Researcher: The target is DNA topoisomerase IV from Aequorivita.

Target sequence: MKHLLFFALLNSFFSITAQENCEKFKNGTFKMSDPAINFACTIIRNDSIQVEKIDGTNQQSTYRVKWTSPCEYELQMIEGNPEGVAFYKDKALKVSIISTEEDNYTYEARIDGIEFVSTQTIYKVE

Starting minibinder: MGDIGAALYAIVDESGSLEAAEERVRELLRDVDENGDPDDPDTRAKKRFLESILRMVQAMRRAQ

Predicted structure:
Amino acid sequence: MKHLLFFALLNSFFSITAQENCEKFKNGTFKMSDPAINFACTIIRNDSIQVEKIDGTNQQSTYRVKWTSPCEYELQMIEGNPEGVAFYKDKALKVSIISTEEDNYTYEARIDGIEFVSTQTIYKVE
Amino acid sequence: MGDIGAALYAIVDESGSLEAAEERVRELLRDVDENGDPDDPDTRAKKRFLESILRMVQAMRRAQ
Repeated sequence: MKHLLFFALLNSFFSITAQENCEKFKNGTFKMSDPAINFACTIIRNDSIQVEKIDGTNQQSTYRVKWTSPCEYELQMIEGNPEGVAFYKDKALKVSIISTEEDNYTYEARIDGIEFVSTQTIYKVE
Repeated sequence: MGDIGAALYAIVDESGSLEAAEERVRELLRDVDENGDPDDPDTRAKKRFLESILRMVQAMRRAQ
């Protein structure tokens, strides 16, 4: 009982703070990079579609976007690598925004049943 | 998917199959284990990144 109340309080505090800042990141043009692996991409998102283009390449992916709460959304690849499109027919990448700043947010991304968490910071540029 | 997706699909495209991609990722992981500095945070991040890609490739293979 005490542990249930404690978890509820923690979630409520986190959700309140994240909710206020997440709305401005729902749509726009974003950049993310990871210099350790020489990676950069441009992300364009609107209410229903996210396009990701790897900078300096012809590699591009299109995802369906579904916001499931103020700071959580799901991505499902609908165009891009054929193996990816097939994989996402019955799965989604679940993204939780865990912190925000004026021009960026940090997220955790997971797929149910797969043992990993992808964490990245993405910057809104438009 | 960001950096994991980009690297995953690049490796799959270059390898020509999910089976070959899995072998390539395992080869990259062996290289990190043999030549990387385990006390270097960048080495640990690279290993975690490659392990995530391996999990994705394995899941995609099981879904075939």

Modeller: All structures and binding effects here are computed rather than measured.

Researcher: Do the binder replacements D3H, V12P and F49N predict stronger binding, weaker binding or no change?

Modeller: Essentially no change, so the starting design remains the template. In helix 1, H3 removes a negative charge near target D34 and trades target F39 for M32, while P12 makes no lasting contact. In helix 3, N49 gives up target I37. The pose shifts, and gains may offset losses.

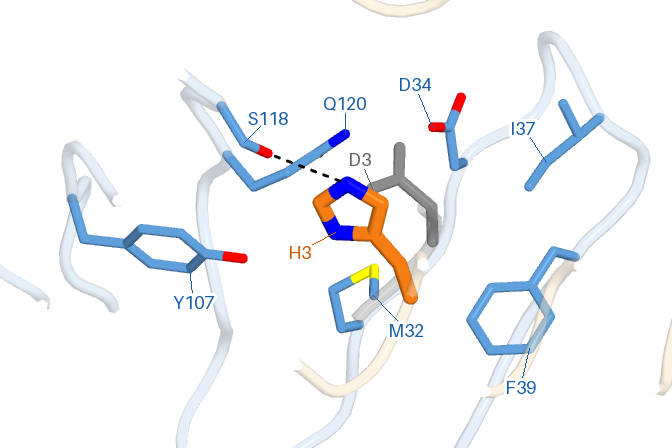
D3H, with the old side chain gray, the new one orange, and target residues including M32, D34 and Q120 blue. Only one of the repeated predictions is pictured each time, with dashes for its possible hydrogen bonds; the description keeps to bonds found in a majority of the models.

Researcher: Is predicted binding diminished with M1D, D3P and K46A?

Modeller: No, it is greatly enhanced, and this candidate becomes the template. At the N-terminus, D1 keeps the backbone hydrogen bond to target E52 and adds bonds to Y63 and Y88. P3 settles against target M32, C41, I43, Q120 and I122, a mostly nonpolar patch that plausibly suits a ring better than a charge. A46, in helix 3, gains a backbone bond to target D34. No single replacement can take the credit.

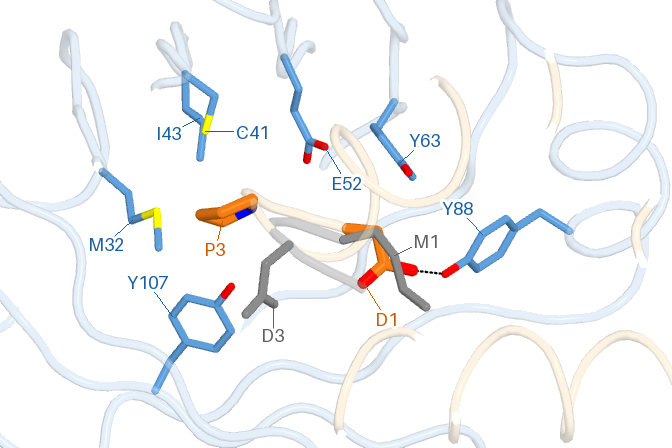
D3P and M1D with target M32, C41, I43, E52, Y63 and Y88.

Researcher: Are A6R, D13E and A59L likely to harm binding?

Modeller: Yes, severe harm is predicted, with no reliable pose. Binder A6 only grazes target F39, C41, E52 and I54, where arginine may not fit. E13 could disturb the aspartate's hydrogen bonds to target Q59 and N81, and L59 adds bulk near target F87.

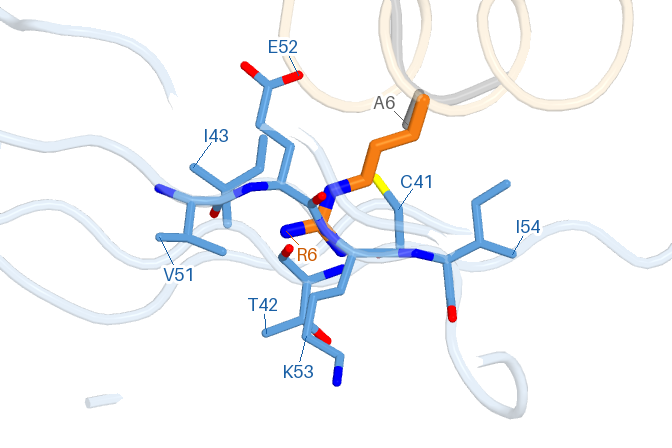
A6R laid onto the template's pose, near target C41, E52 and I54.

Researcher: Up, down or flat: predicted binding after P3A, A10Y and R55Q?

Modeller: Sharply down. Of the proline's target patch, A3 retains only M32. Y10 meets target I54 instead of Q59, and Q55 stays against target F116. Binder D1 also loses its backbone bonds, suggesting a dislodged N-terminus.

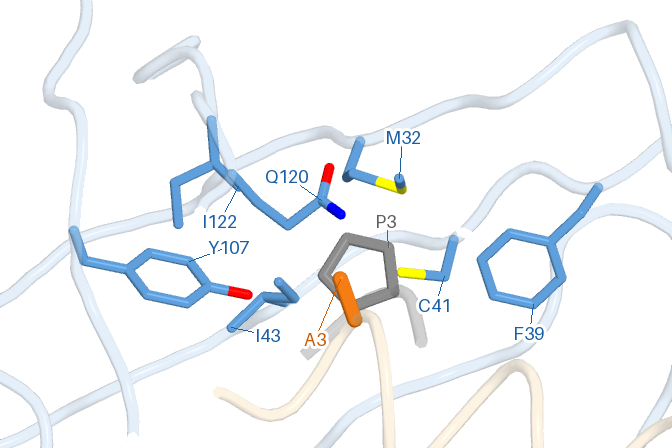
P3A with target M32, C41, I43, Q120 and I122.

Researcher: With L18A, A46R and Q64N, would the modelled binder hold on more firmly?

Modeller: No, far less firmly, and no dependable pose is predicted. In the template, L18 in helix 2 and the terminal Q64 both contact target E83, which shorter side chains may miss. Arginine might also crowd the backbone bond to target D34.

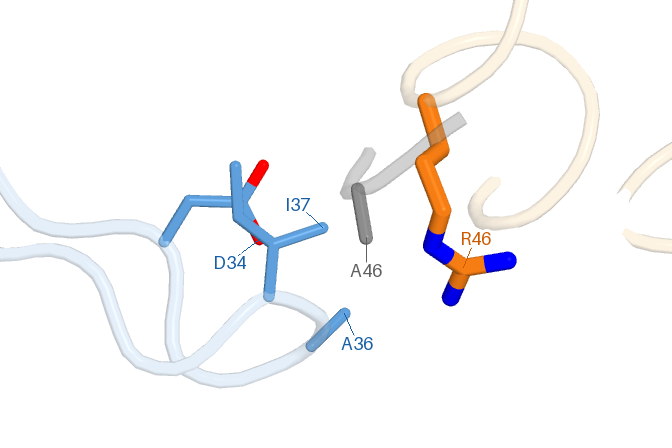
A46R with target D34, A36 and I37.

Researcher: Where do predictions put V12S with A63E: stronger, weaker or unchanged?

Modeller: Much weaker. S12, like the valine, hardly reaches the target. E63, in helix 3, keeps target F87 and adds a salt bridge to K91, while binder P3 loses target Q120 and binder A10 loses target Q59. These contacts don't explain so large a drop.

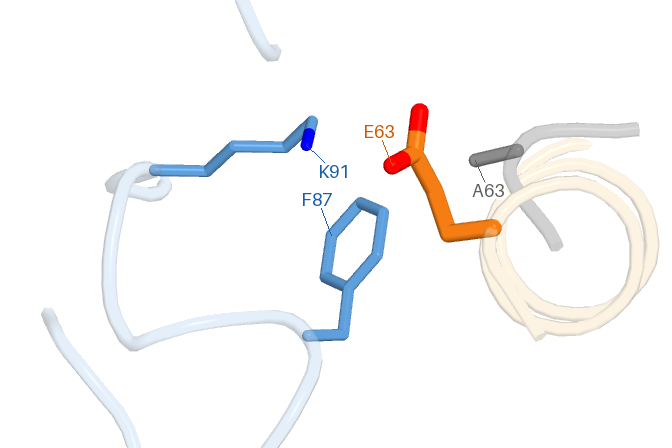
A63E with target F87 and K91.

Researcher: Do A6P, A10W and R55V diminish computed binding?

Modeller: Yes, greatly, leaving no trustworthy pose. Proline lacks a backbone NH and may distort helix 1 at position 6. W10 puts a large ring where alanine meets target Q59, and V55 may fall short of target F116.

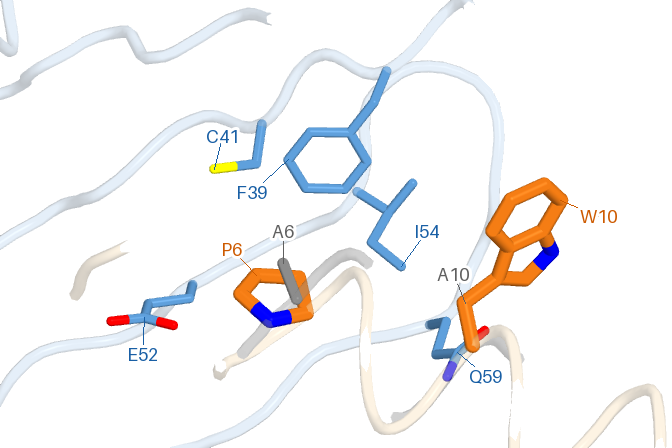
A6P and A10W with target F39, I54 and Q59.

Researcher: Should we expect D1M with G2A to harm binding?

Modeller: Yes, the predicted harm is large. M1 lies against target L93, Y107 and A109, and both replaced residues lose their backbone bonds to target E52. Binder P3 loses much of its patch too. Glycine may permit a backbone shape that alanine resists, though this candidate doesn't isolate it.

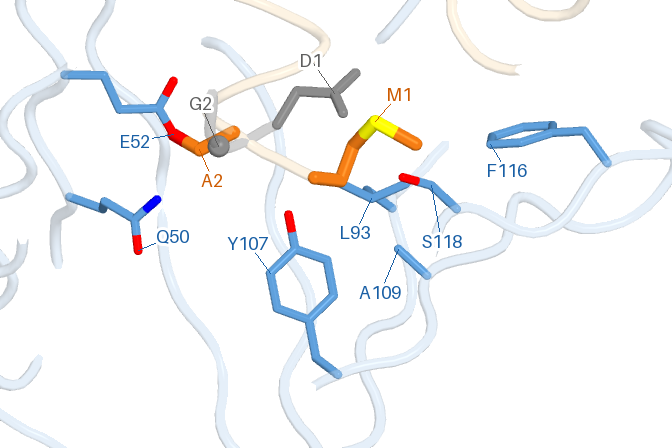
D1M and G2A with target E52, L93, Y107 and A109.

Researcher: Does modelled binding go up, go down or stay flat after D1Q and R55Q?

Modeller: Up, making this the template. Q1 preserves the aspartate's contacts with target E52, Y63, Y88 and L93. Q55, in helix 3, rests on target F116 as arginine does, and binder V12 now packs against target N81. Removing a negative charge near target E52 may help, but such similar contacts leave the cause open.

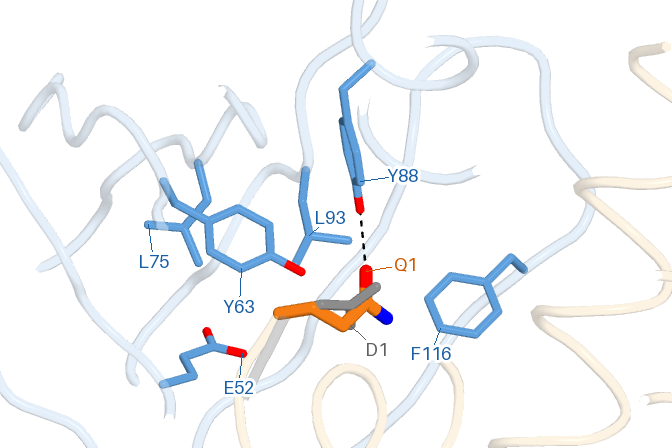
D1Q with target E52, Y63, Y88 and L93.

Researcher: Would A7S, Y9E and M56L give a firmer predicted hold?

Modeller: No, a far looser one. S7 still touches target F39. E9 exchanges the tyrosine's packing against target M77 and G84 for contact with G80 and a hydrogen bond to S61. L56 loses target I111, and binder Q1 loses its backbone bonds. Any of these losses could contribute.

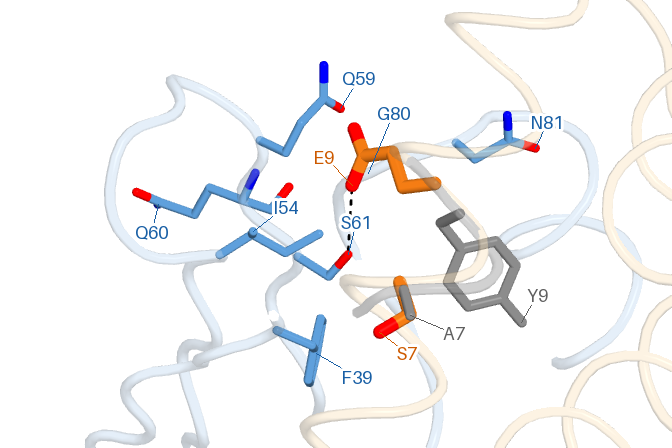
Y9E and A7S with target F39, S61, G80 and N81.

Researcher: How do predictions sort P3R, D13R and L18F: stronger, weaker or unchanged?

Modeller: Much weaker, without a credible pose. R3 brings a long, charged side chain to the proline's largely nonpolar patch, probably a poor match. R13 may forfeit the bond to target N81, and F18 adds bulk beside target E83.

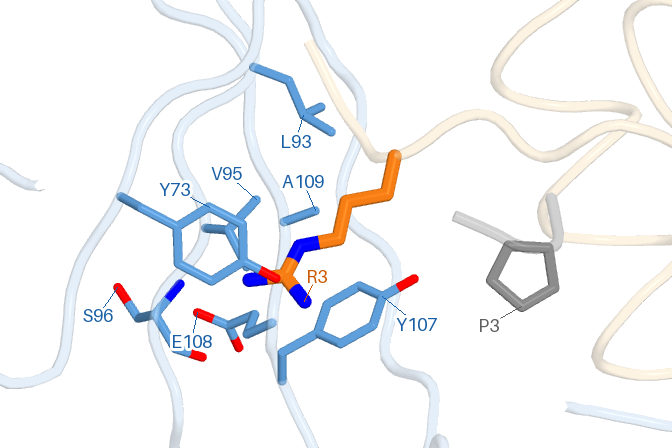
P3R laid onto the template's pose, near target Y73, L93 and Y107.

Researcher: Is computed binding diminished by A6K, A45V and M56H?

Modeller: Yes, severely, and the binder's placement is uncertain. The template's M56 lies against target F87, I111 and F116, a hydrophobic cluster that may suit polar histidine poorly. K6 and V45 enlarge alanines that only brush the target, near I54 and D34 respectively.

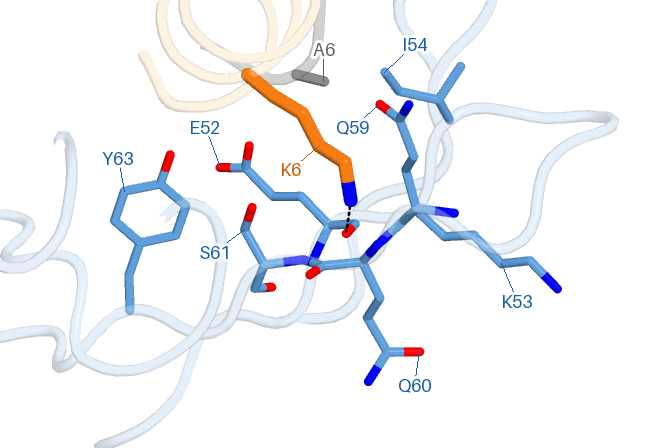
A6K with target E52, I54, S61 and Y63.

Researcher: Are Q1Y, Y9Q and M56V likely to be harmful?

Modeller: Yes, very harmful to predicted binding, with no convincing pose. Y1 may not fit the glutamine's hydrogen-bonding site, Q9 removes the ring lying on target M77, and V56 may be too short for the cluster around target F87.

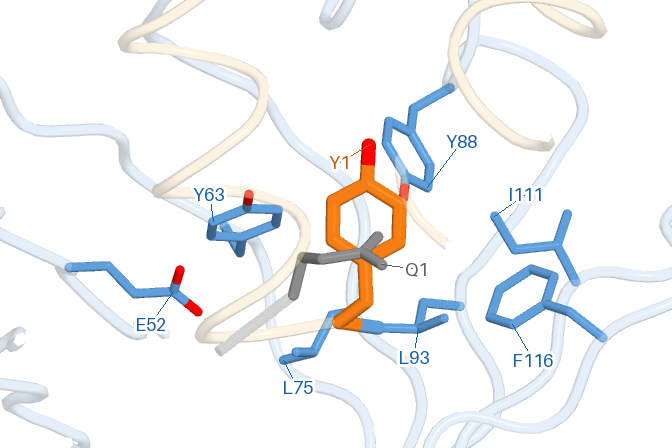
Q1Y with target E52, Y63, Y88 and L93.

Researcher: After A6L and Y9M, is predicted binding up, down or flat?

Modeller: Down. L6 packs against target F39, C41, E52 and I54, which alanine only skims, and M9 keeps the tyrosine's partners. However, binder Q1 loses its bonds to target Y63 and Y88 and its contact with L93. Filling one space may displace the N-terminus.

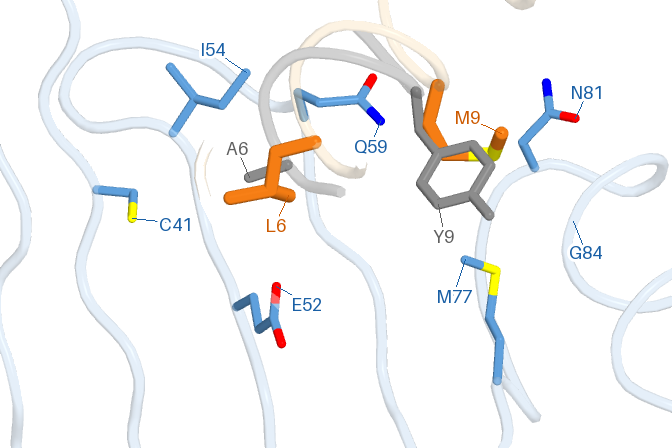
Y9M and A6L with target C41, I54, M77 and N81.

Researcher: Would a candidate with Q1N, V12Y and L50Y be expected to hold more firmly?

Modeller: No, much less firmly. Y12 adds packing against target E83, and Y50, in helix 3, against target I37. But the shorter N1 bonds to target Y107 instead of E52, Y63 and Y88, and binder Y9 leaves target M77 and G84. The losses seem to outweigh the added packing.

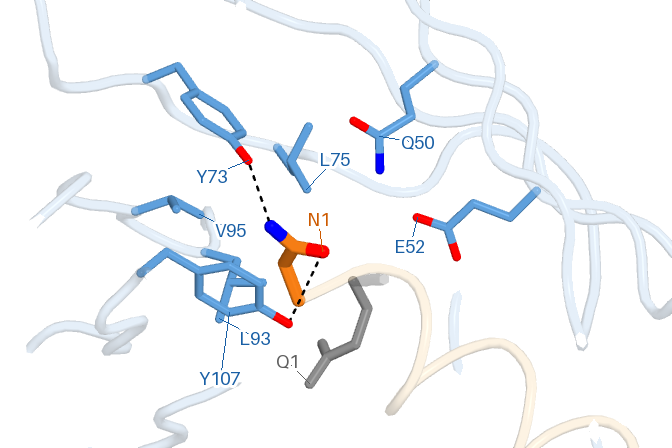
Q1N with target E52, L93 and Y107.

Researcher: Stronger, weaker or unchanged: what is predicted for P3G, Y9E and V12I?

Modeller: About unchanged, so the template stays. G3 gives up the proline's packing but gains a backbone bond to target E52. E9 leaves target M77 and G84 and bonds to the backbone of N81, which binder I12 still touches. Binder Q1 trades target Y63 and Y88 for Q50, Y73 and L75. These new contacts may compensate, so neither P3 nor Y9 appears indispensable.

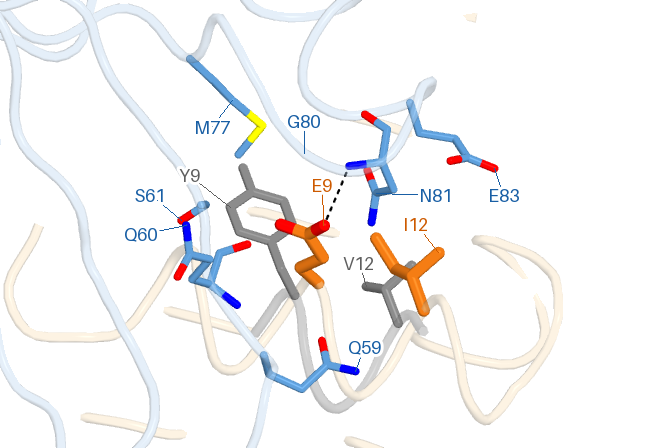
Y9E and V12I with target M77, G80 and N81.

Researcher: Do G2N, Y9L and D13L diminish modelled binding?

Modeller: Yes, greatly, and no reliable pose emerges. N2 may restrict the backbone that bonds to target E52. L9 removes the aromatic ring, and the L13 side chain cannot hydrogen-bond to target N81.

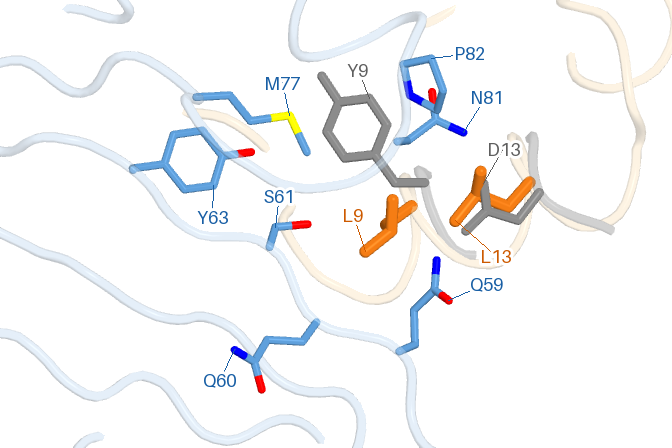
Y9L and D13L laid onto the template's pose, near target Q59, M77 and N81.

Researcher: Which design is best overall?

Modeller: The one carrying M1Q, D3P, K46A and R55Q. It is predicted to bind far better than the start, with a confidently modelled interface.

Final sequence: QGPIGAALYAIVDESGSLEAAEERVRELLRDVDENGDPDDPDTRAAKRFLESILQMVQAMRRAQ

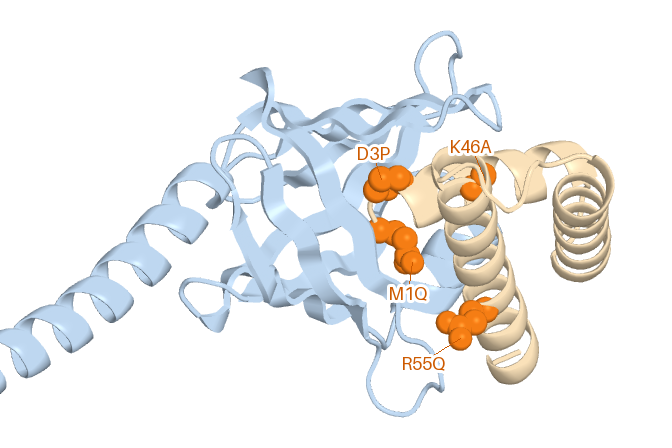
The final complex, with the target pale blue, the binder pale orange and side chains differing from the start as orange spheres.

Researcher: What does this target want from a binder?

Modeller: The predictions favor a hydrogen-bonded N-terminus, with binder Q1 engaging target E52, Y63 and Y88, followed by glycine. At position 3 they favor proline against the nonpolar patch around target M32 and I43, though glycine is tolerated in one combination.

Along helix 1, they favor alanines at 6, 7 and 10, Y9 against target M77, and D13 bonding to target N81. In helix 3, they favor a small A46 beside target D34, aromatic F49 against target I37, neutral Q55 on target F116, and flexible, hydrophobic M56 and M60 around target F87.

Because replacements come in groups, individual preferences are inferences. The predictions argue against enlarging binder positions 2, 6 or 10, replacing D13 or M56, and adding bulk at the expense of the N-terminal hydrogen bonds.